# Replacements in a minibinder against a Lichtheimia CS domain-containing protein

The target was a CS domain-containing protein from Lichtheimia.

Target sequence: MSIRPSDDLQADIAELESLIAMTTRPTILQTLEKLRNSLHEQQQQNMSSSIRNTIQRSKAKAHTVYITTGYGWCQTKDTVIIYLTVKNASKLSPGQYTMDVQRRSIQLDIMDHEGANYNFRISQLNGQVIPEKSKIKLKDSKLIIYLYKENHGREWNDIRLKTTRDVYDELQRAEGKGATPPPTPTTSMDLYCMG

Starting binder sequence: SDEVPANFQFALPPGQSDSQVTPAQLLEQAVMKIELRGGENVSDEREFDRLFDEFMRRQRRRVRRLGFAEEGNRERLRERARMMLDERRRRQ

Modelled complex:
């Protein structure tokens, strides 16, 4: 009876990854990594059971890596630049990927790249962009996306549009987390590139 | 040209603030930034150490909050990042 929600398993994996990051004893680290592999196997087993029930509806999503965090970005007055870590991106053929840029959104889909599909999506960009000026560069260890701002000189304080709810949630989490005062504003507004 | 700047920002999940970054996220960000900025040069231990120290310096508030300013924890994070980068490079 595998009724345990995938959210619980995902939370367990996230906690384990944090512990692994802090562990230096080789024998303990080895044990934690074995546990991580076991939890990943359990996650794959749960997905296999679900696939048996839904194999004809969304089989393509079973092997998709969703890039929701762990990417970088910077901006200039005119551009927003996004850096994705994708191994061997320079080996992608034009038919393997689709970049769909709209005035306030971007989606990049990579199909069948080294055993996985990739999805990167921002449904609400902080500002509007000019879709037809958008560019992508494929490098050996990274993928670089260039978006051109429609409103030149408007500084984005985040890559996504933050709603009033998002700002409230961030403040509540920040205030509930530590004994120290909230950080001074503005560091997320440091928007220069070293180049 | 296409060099990744030292001061680029990391995207966080919706609704997550800087104060909620976990140790695992910090580790992933360190590895990503070192890999993106260093390319082939990260095999040189001196260059890896330079990039790691730069990352930690630019993340000073987060590093302190998560306990990585303490030398033992900092060195644990460095070693884990090196292991992850070495593993990624072997799979090439």
């Amino acid at each position: 009876m595998s009724i345990r929600p995938s959210d619980d398993l995902q939370a367990d994996i996230a906690e384990l990854e944090s512990l692994i990051a802090m562990t230096t004893r080789p024998t303990i680290l080895q044990t934690l990594e074995k546990l991580r592999n076991s939890l990943h196997e359990q996650q794959q087993q749960n997905m296999s059971s679900s696939i048996r029930n839904t194999i004809q509806r969304s089989k393509a999503k079973a092997h998709t890596v969703y890039i929701t965090t762990g990417y970088g970005w910077c901006q200039t007055k005119d551009t927003v630049i996004i850096y994705l870590t994708v191994k061997n991106a320079s080996k992608l053929s034009p038919g393997q990927y689709t970049m769909d840029v709209q005035r306030r959104s971007i989606q990049l889909d990579i199909m069948d790249h080294e055993g996985a599909n990739y999805n990167f999506r921002i449904s609400q960009l902080n500002g509007q962009v000019i879709p037809e000026k958008s560019k992508i560069k494929l490098k050996d260890s990274k993928l670089i996306i260039y978006l051109y701002k429609e409103n030149h000189g408007r500084e984005w304080n985040d890559i996504r549009l933050k709603t009033t709810r998002d700002v409230y949630d961030e403040l509540q989490r920040a205030e509930g987390k530590g004994a120290t005062p909230p950080p001074t504003p503005t560091t997320s507004m440091d928007l220069y590139c070293m180049g | 040209s296409d060099e990744v700047p030292a001061n680029f920002q990391f995207a966080l999940p919706p609704g997550q603030s800087d104060s909620q970054v976990t140790p695992a996220q910090l580790l992933e960000q360190a590895v990503m930034k070192i890999e993106l900025r260093g390319g082939e040069n990260v095999s040189d231990e001196r260059e890896f150490d330079r990039l790691f120290d730069e990352f930690m310096r630019r993340q000073r508030r987060r590093v302190r909050r998560l306990g990585f300013a303490e030398e033992g924890n900092r060195e644990r994070l460095r070693e884990r990042a090196r292991m992850m980068l070495d593993e990624r490079r072997r799979r090439q």

All structures and outcomes here were predicted by computation, and none was tested experimentally.

## Phe8Val

Replacing binder Phe8 with valine gave a large predicted gain over the starting design. In this loop position, phenylalanine had rested against target Gly72, while valine reached Gly72, Trp73 and Tyr83 on the target's strands. Binder Phe10 also settled onto target Gly72 and binder Leu36 onto target Tyr83, although binder Met32 left target Tyr71. The compact, branched side chain probably let the loop fit the strands more closely. This candidate became the baseline.

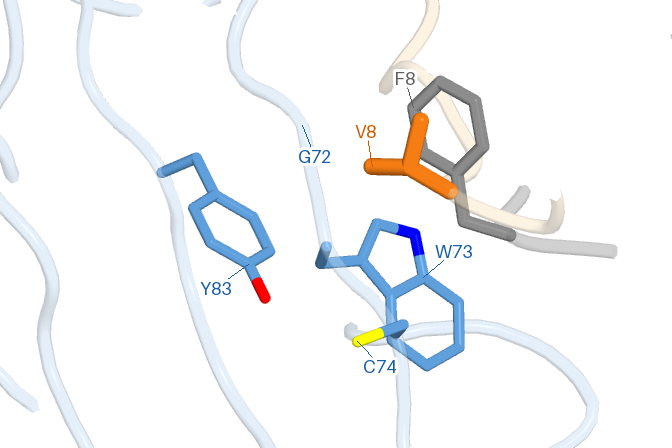
Binder Phe8Val, with the old side chain in gray, the new one in orange, and target Gly72, Trp73, Cys74 and Tyr83 in blue. These views use one predicted model apiece and draw its polar contacts as dashes; the text follows the consensus of the predictions, so the two can differ.

## Phe10Asn

Phe10Asn, in the same binder loop, was computed to be strongly unfavorable. The phenyl ring had lain on target Gly72, whereas asparagine only grazed target Tyr71. The binder moved, and its Asp2 lost a hydrogen bond to target Tyr146. Glycine leaves backbone exposed for a ring to cover, and a small polar amide was probably a poor substitute. Phe10 stayed.

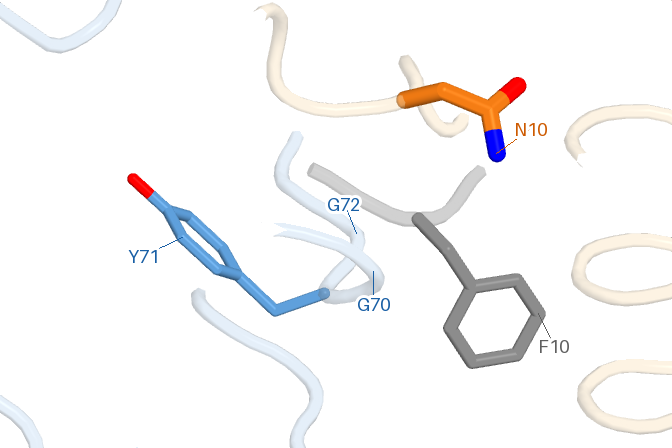
Binder Phe10Asn beside target Gly70, Tyr71 and Gly72.

## Met32Leu

A predicted gain came from Met32Leu, in the binder's first helix. Methionine had touched target Gly70; leucine kept that contact and added target Tyr71. The binder repositioned, giving up the backbone hydrogen bond between its Ala11 and target Tyr71. Leucine is branched and less flexible than methionine, which may have suited this patch of target loop. The replacement joined Val8 in the baseline.

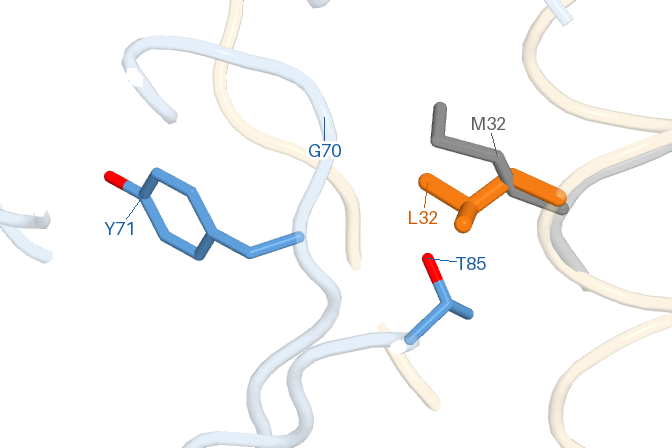
Binder Met32Leu with target Gly70, Tyr71 and Thr85.

## Lys33Phe

The binder replacement Lys33Phe was computed to be favorable. Neither side chain at this first-helix position held a steady contact with the target, so the contacts did not explain the gain. The binder's placement changed, and an indirect effect through its own fold was possible. Phe33 was carried forward with Val8 and Leu32.

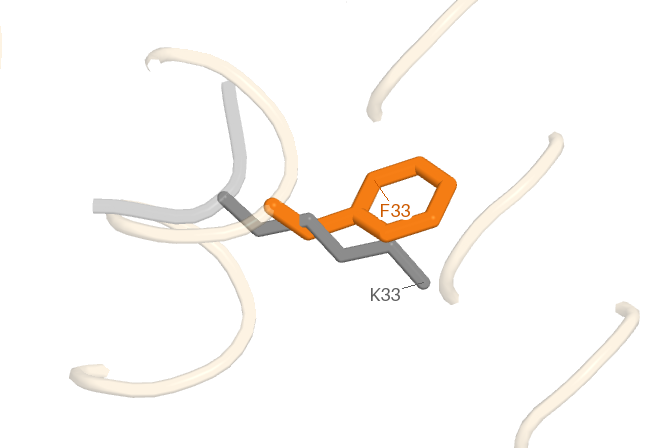
Binder Lys33Phe, with no target residue near enough to draw.

## Leu27Ile

Leu27Ile left the prediction about level with the baseline. The binder sat somewhat differently, but neither isomer at this site in its first helix engaged the target consistently. Leu27 was retained.

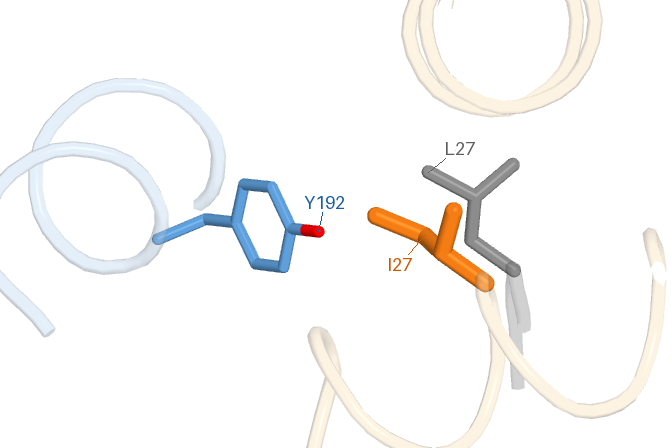
Binder Leu27Ile and target Tyr192.

## Glu35Tyr

The candidate carrying Glu35Tyr in the first helix was computed to be neutral. Tyrosine kept glutamate's contact with target Thr85 and extended to target Ser141. As the binder adjusted, its Ala11 regained the backbone hydrogen bond to target Tyr71, while its Leu32 lost contact with that residue. These changes may have offset each other, and the replacement was not kept.

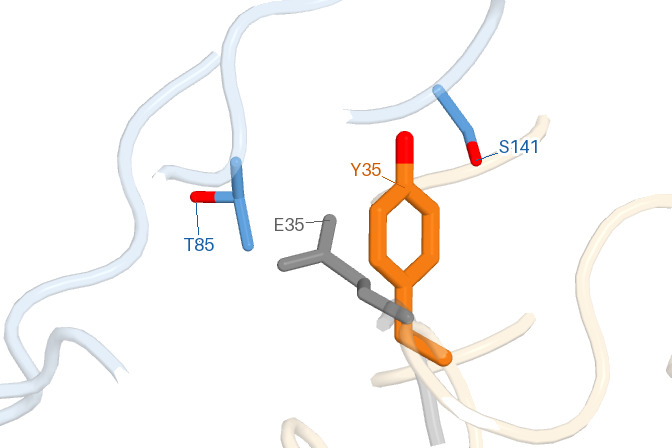
Binder Glu35Tyr near target Thr85 and Ser141.

## Leu36Gly

Leu36Gly, also in the binder's first helix, produced a large predicted loss. Leucine had nestled against target Tyr83, Thr85 and Lys142; with glycine, the binder could not be placed on the target with confidence. Removing the side chain probably took away important nonpolar packing, and glycine may also have loosened the helix. The baseline kept Leu36.

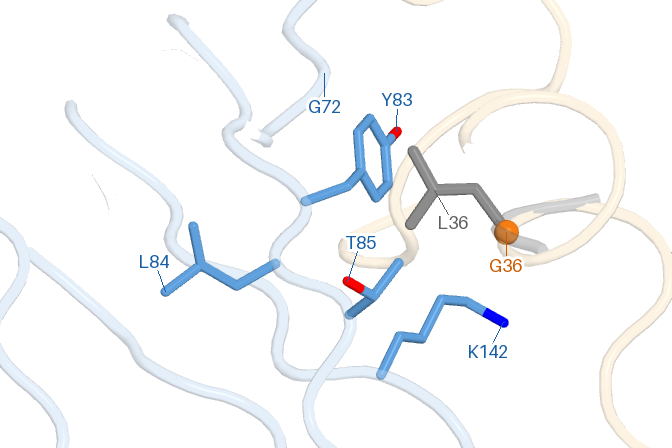
Binder Leu36Gly laid onto the earlier design's pose, with target Gly72, Tyr83, Leu84, Thr85 and Lys142.

## Glu35Asp

Shortening the binder's acidic side chain with Glu35Asp made no appreciable difference to the prediction. Aspartate still leaned on target Thr85, and in the altered arrangement binder Arg88 formed a hydrogen bond to that threonine. Position 35 thus appeared tolerant of both size and charge. The baseline was unchanged.

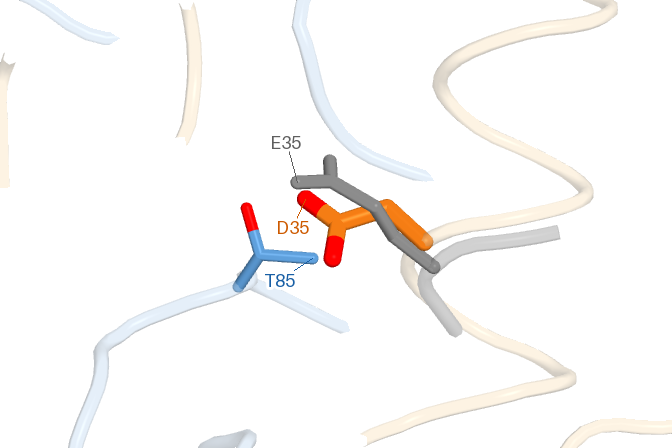
Binder Glu35Asp next to target Thr85.

## Glu87Leu

Neither a predicted gain nor a loss followed from Glu87Leu, in the binder's third helix. Although the binder moved, neither the acid nor the nonpolar leucine found a lasting partner on the target. The candidate was set aside.

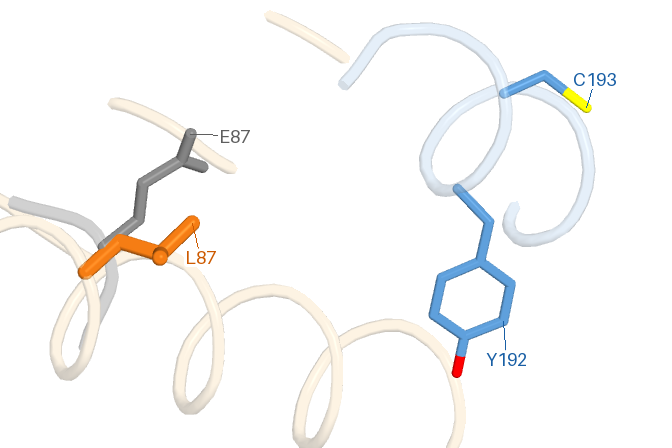
Binder Glu87Leu with target Tyr192 and Cys193.

## Leu36Phe

Leu36Phe was computed to be highly unfavorable. Where the binder's leucine had met target Tyr83, Thr85 and Lys142, phenylalanine kept only Tyr83. The binder was displaced and its Leu32 came off target Tyr71, though its Ala11 gained backbone hydrogen bonds to target Gly70 and Tyr71. Together with the glycine result, this suggested that the site needed a side chain of about leucine's size and shape, which a broad, rigid ring could not supply. Leucine remained.

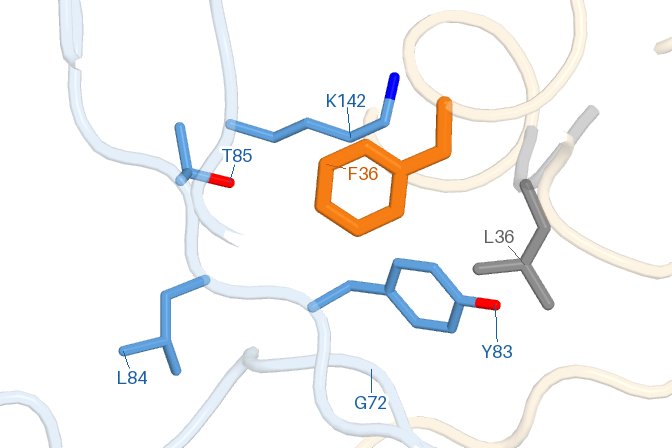
Binder Leu36Phe among target Gly72, Tyr83, Leu84, Thr85 and Lys142.

## Glu40Asp

With Glu40Asp, in a binder loop, the computed outcome was essentially unchanged. Glutamate had only brushed target Asp140, and after the binder resettled, aspartate lay close to that same negative charge. Like charges repel, but no cost was evident, perhaps because the loops could accommodate the pairing. Glu40 was kept.

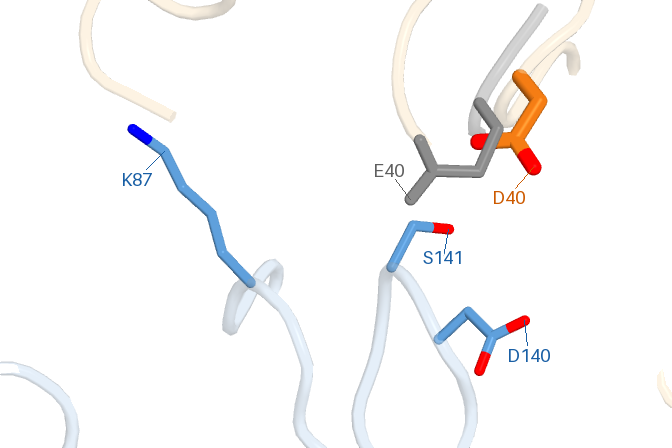
Binder Glu40Asp near target Lys87, Asp140 and Ser141.

## Arg88Glu

The charge reversal Arg88Glu, in the binder's third helix, was predicted to be neutral. Arginine had made marginal contact with target Thr85, and glutamate had no stable contact. The binder's position changed and its Phe10 no longer rested on target Gly72, so that contact alone seemed insufficient to explain the earlier loss with Phe10Asn. The replacement was not adopted.

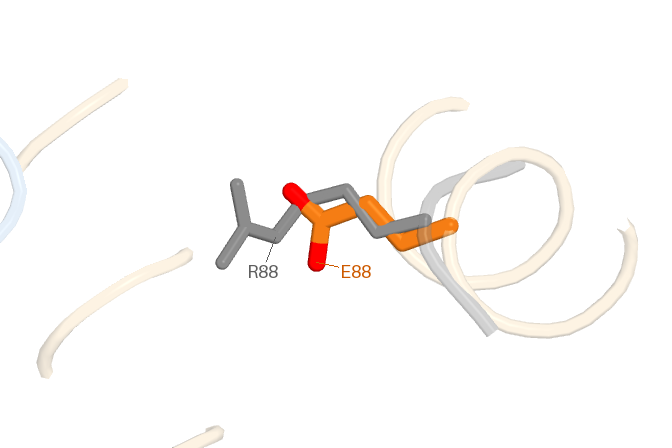
Binder Arg88Glu, with the old binder laid onto the new pose and no target residue close enough to show.

## Val4Ile

A predicted loss followed Val4Ile, in the binder's N-terminal loop. Both side chains lay against target Tyr83 and Lys142, but the interface rearranged elsewhere. Binder Leu32 lost target Tyr71, while hydrogen bonds involving the backbone appeared from binder Ala11 to target Gly70 and Tyr71, and from binder Leu36 to target Lys142. The extra carbon may have nudged the binder out of a better fit, though the contacts gave no clear cause. Val4 stayed in the baseline.

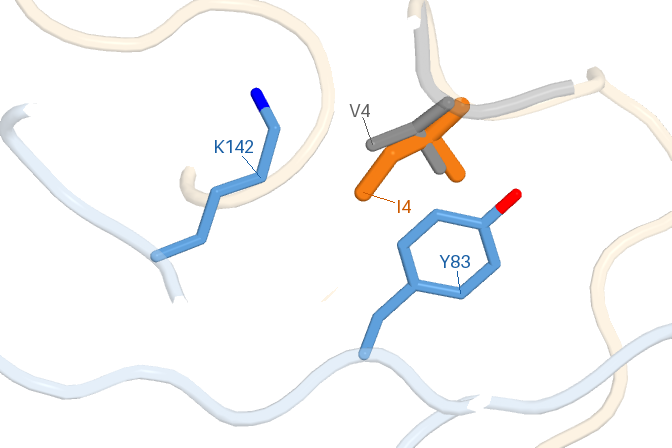
Binder Val4Ile with target Tyr83 and Lys142, the old binder laid onto the new pose.

## Leu32Tyr

Leu32Tyr was computed to be unfavorable. In the baseline, this binder leucine touched target Gly70, Tyr71 and Thr85, while tyrosine reached only Gly70. The binder reoriented and recovered the backbone hydrogen bond between its Ala11 and target Tyr71. Since leucine had also outperformed methionine, a compact, branched aliphatic group seemed to fit this site best. Leu32 was retained.

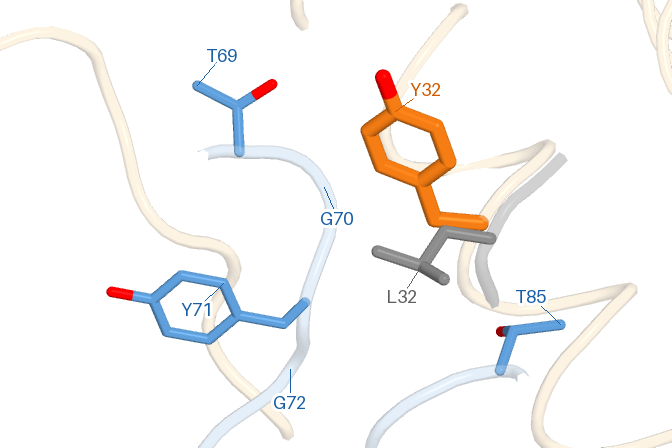
Binder Leu32Tyr alongside target Thr69, Gly70, Tyr71, Gly72 and Thr85.

## Phe10Tyr

Adding a hydroxyl to the binder's ring through Phe10Tyr brought a predicted loss. Tyrosine gave up the contact with target Gly72 and merely skimmed target Tyr71. The binder moved, gaining hydrogen bonds from its Ala11 backbone to target Tyr71 and from its Arg88 to target Thr85. The loss was smaller than with asparagine, consistent with a preference for an aromatic ring without a polar group. The candidate was dropped.

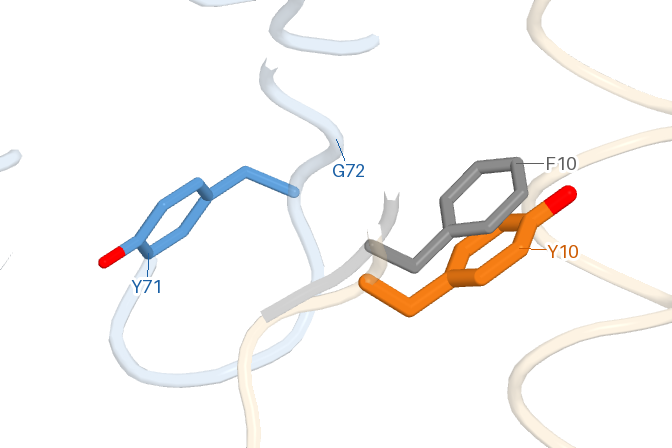
Binder Phe10Tyr beside target Tyr71 and Gly72.

## Gln20Tyr

The binder loop replacement Gln20Tyr was computed to be unfavorable. Glutamine and tyrosine both lay against Arg173 on a target helix, so the local contact did not account for the result. The binder's seating changed, with its Leu32 leaving target Tyr71 and its Ala11 bonding to that residue's backbone, but the same exchange had been harmless with Glu35Tyr. Gln20 remained.

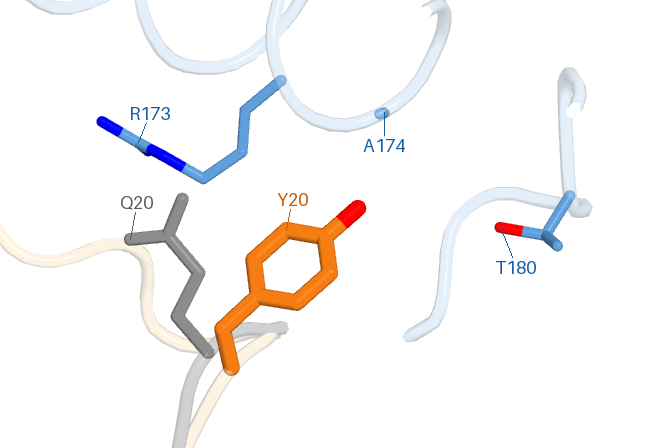
Binder Gln20Tyr with target Arg173, Ala174 and Thr180, the old binder laid onto the new pose.

## Arg91Phe

Arg91Phe, at the end of the binder's third helix, roughly matched the baseline in the prediction. The binder shifted, but the aromatic ring, like the arginine before it, formed no persistent contact with the target. It was not carried forward.

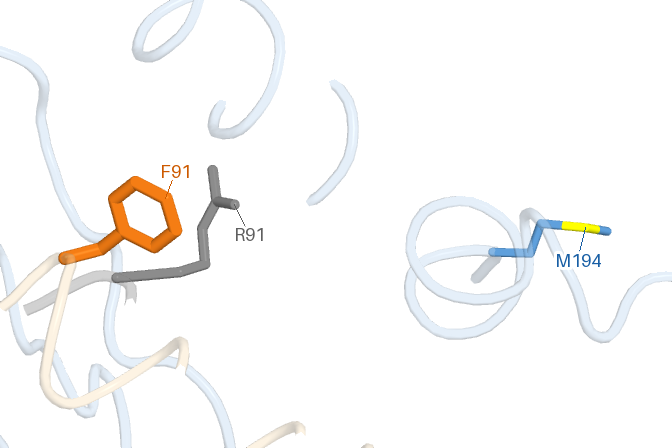
Binder Arg91Phe and target Met194.

## Arg91Lys

No clear predicted change came from Arg91Lys. Lysine preserved the binder's positive charge and likewise lacked a steady target contact, suggesting that this position contributed little to the interface. The baseline kept Arg91.

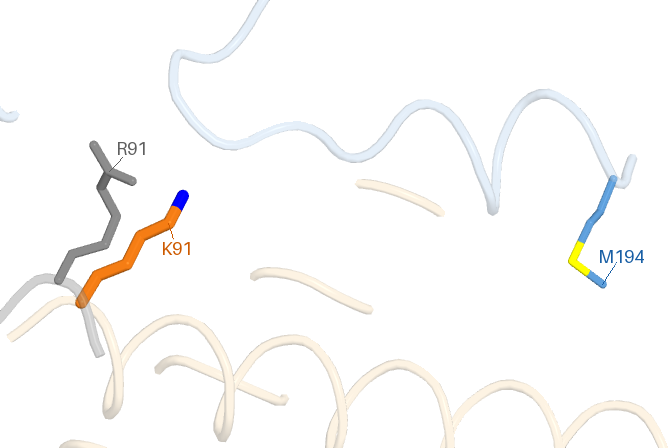
Binder Arg91Lys shown with target Met194.

## The resulting design: Phe8Val, Met32Leu and Lys33Phe

The best design combined Phe8Val, Met32Leu and Lys33Phe. It represented a large predicted gain over the start, and its interface was modelled with confidence.

Final binder sequence: SDEVPANVQFALPPGQSDSQVTPAQLLEQAVLFIELRGGENVSDEREFDRLFDEFMRRQRRRVRRLGFAEEGNRERLRERARMMLDERRRRQ

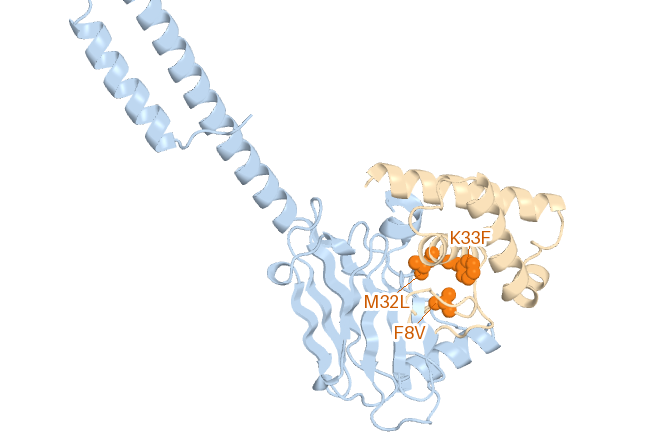
The whole final complex, with the target in pale blue, the binder in pale orange and the side chains that differ from the start as orange spheres.

## What the predictions favored against this target

The predictions favored a binder that laid its N-terminal loop along the target's strands and brought its first helix against the same surface. In the loop, they preferred valine to phenylalanine at binder position 8, against target Gly72, Trp73 and Tyr83, and valine to isoleucine at position 4, against target Tyr83 and Lys142. Binder position 10, over target Gly72, did best with phenylalanine.

In the helix, leucine was favored at binder position 32, against target Gly70, Tyr71 and Thr85, and especially at position 36, against target Tyr83, Thr85 and Lys142. Phenylalanine at binder position 33 helped without a steady target contact.

Polar contacts surrounded this packing in the final model. Binder Asp2 formed salt bridges with target Lys137 and Lys139, binder Gln9 paired backbones with target Trp73, and binder Gly15 and Arg80 made hydrogen bonds to target Arg173 and Tyr192, respectively. These binder residues were never replaced, so their importance remained untested.

The predictions argued against glycine or phenylalanine at binder position 36, polar groups at position 10, and tyrosine at positions 20 and 32. The replacements tried at binder positions 27, 35, 40, 87, 88 and 91 made little difference. Extra backbone hydrogen bonds often accompanied predicted losses, so well-fitted nonpolar side chains appeared to be the better guide on this surface.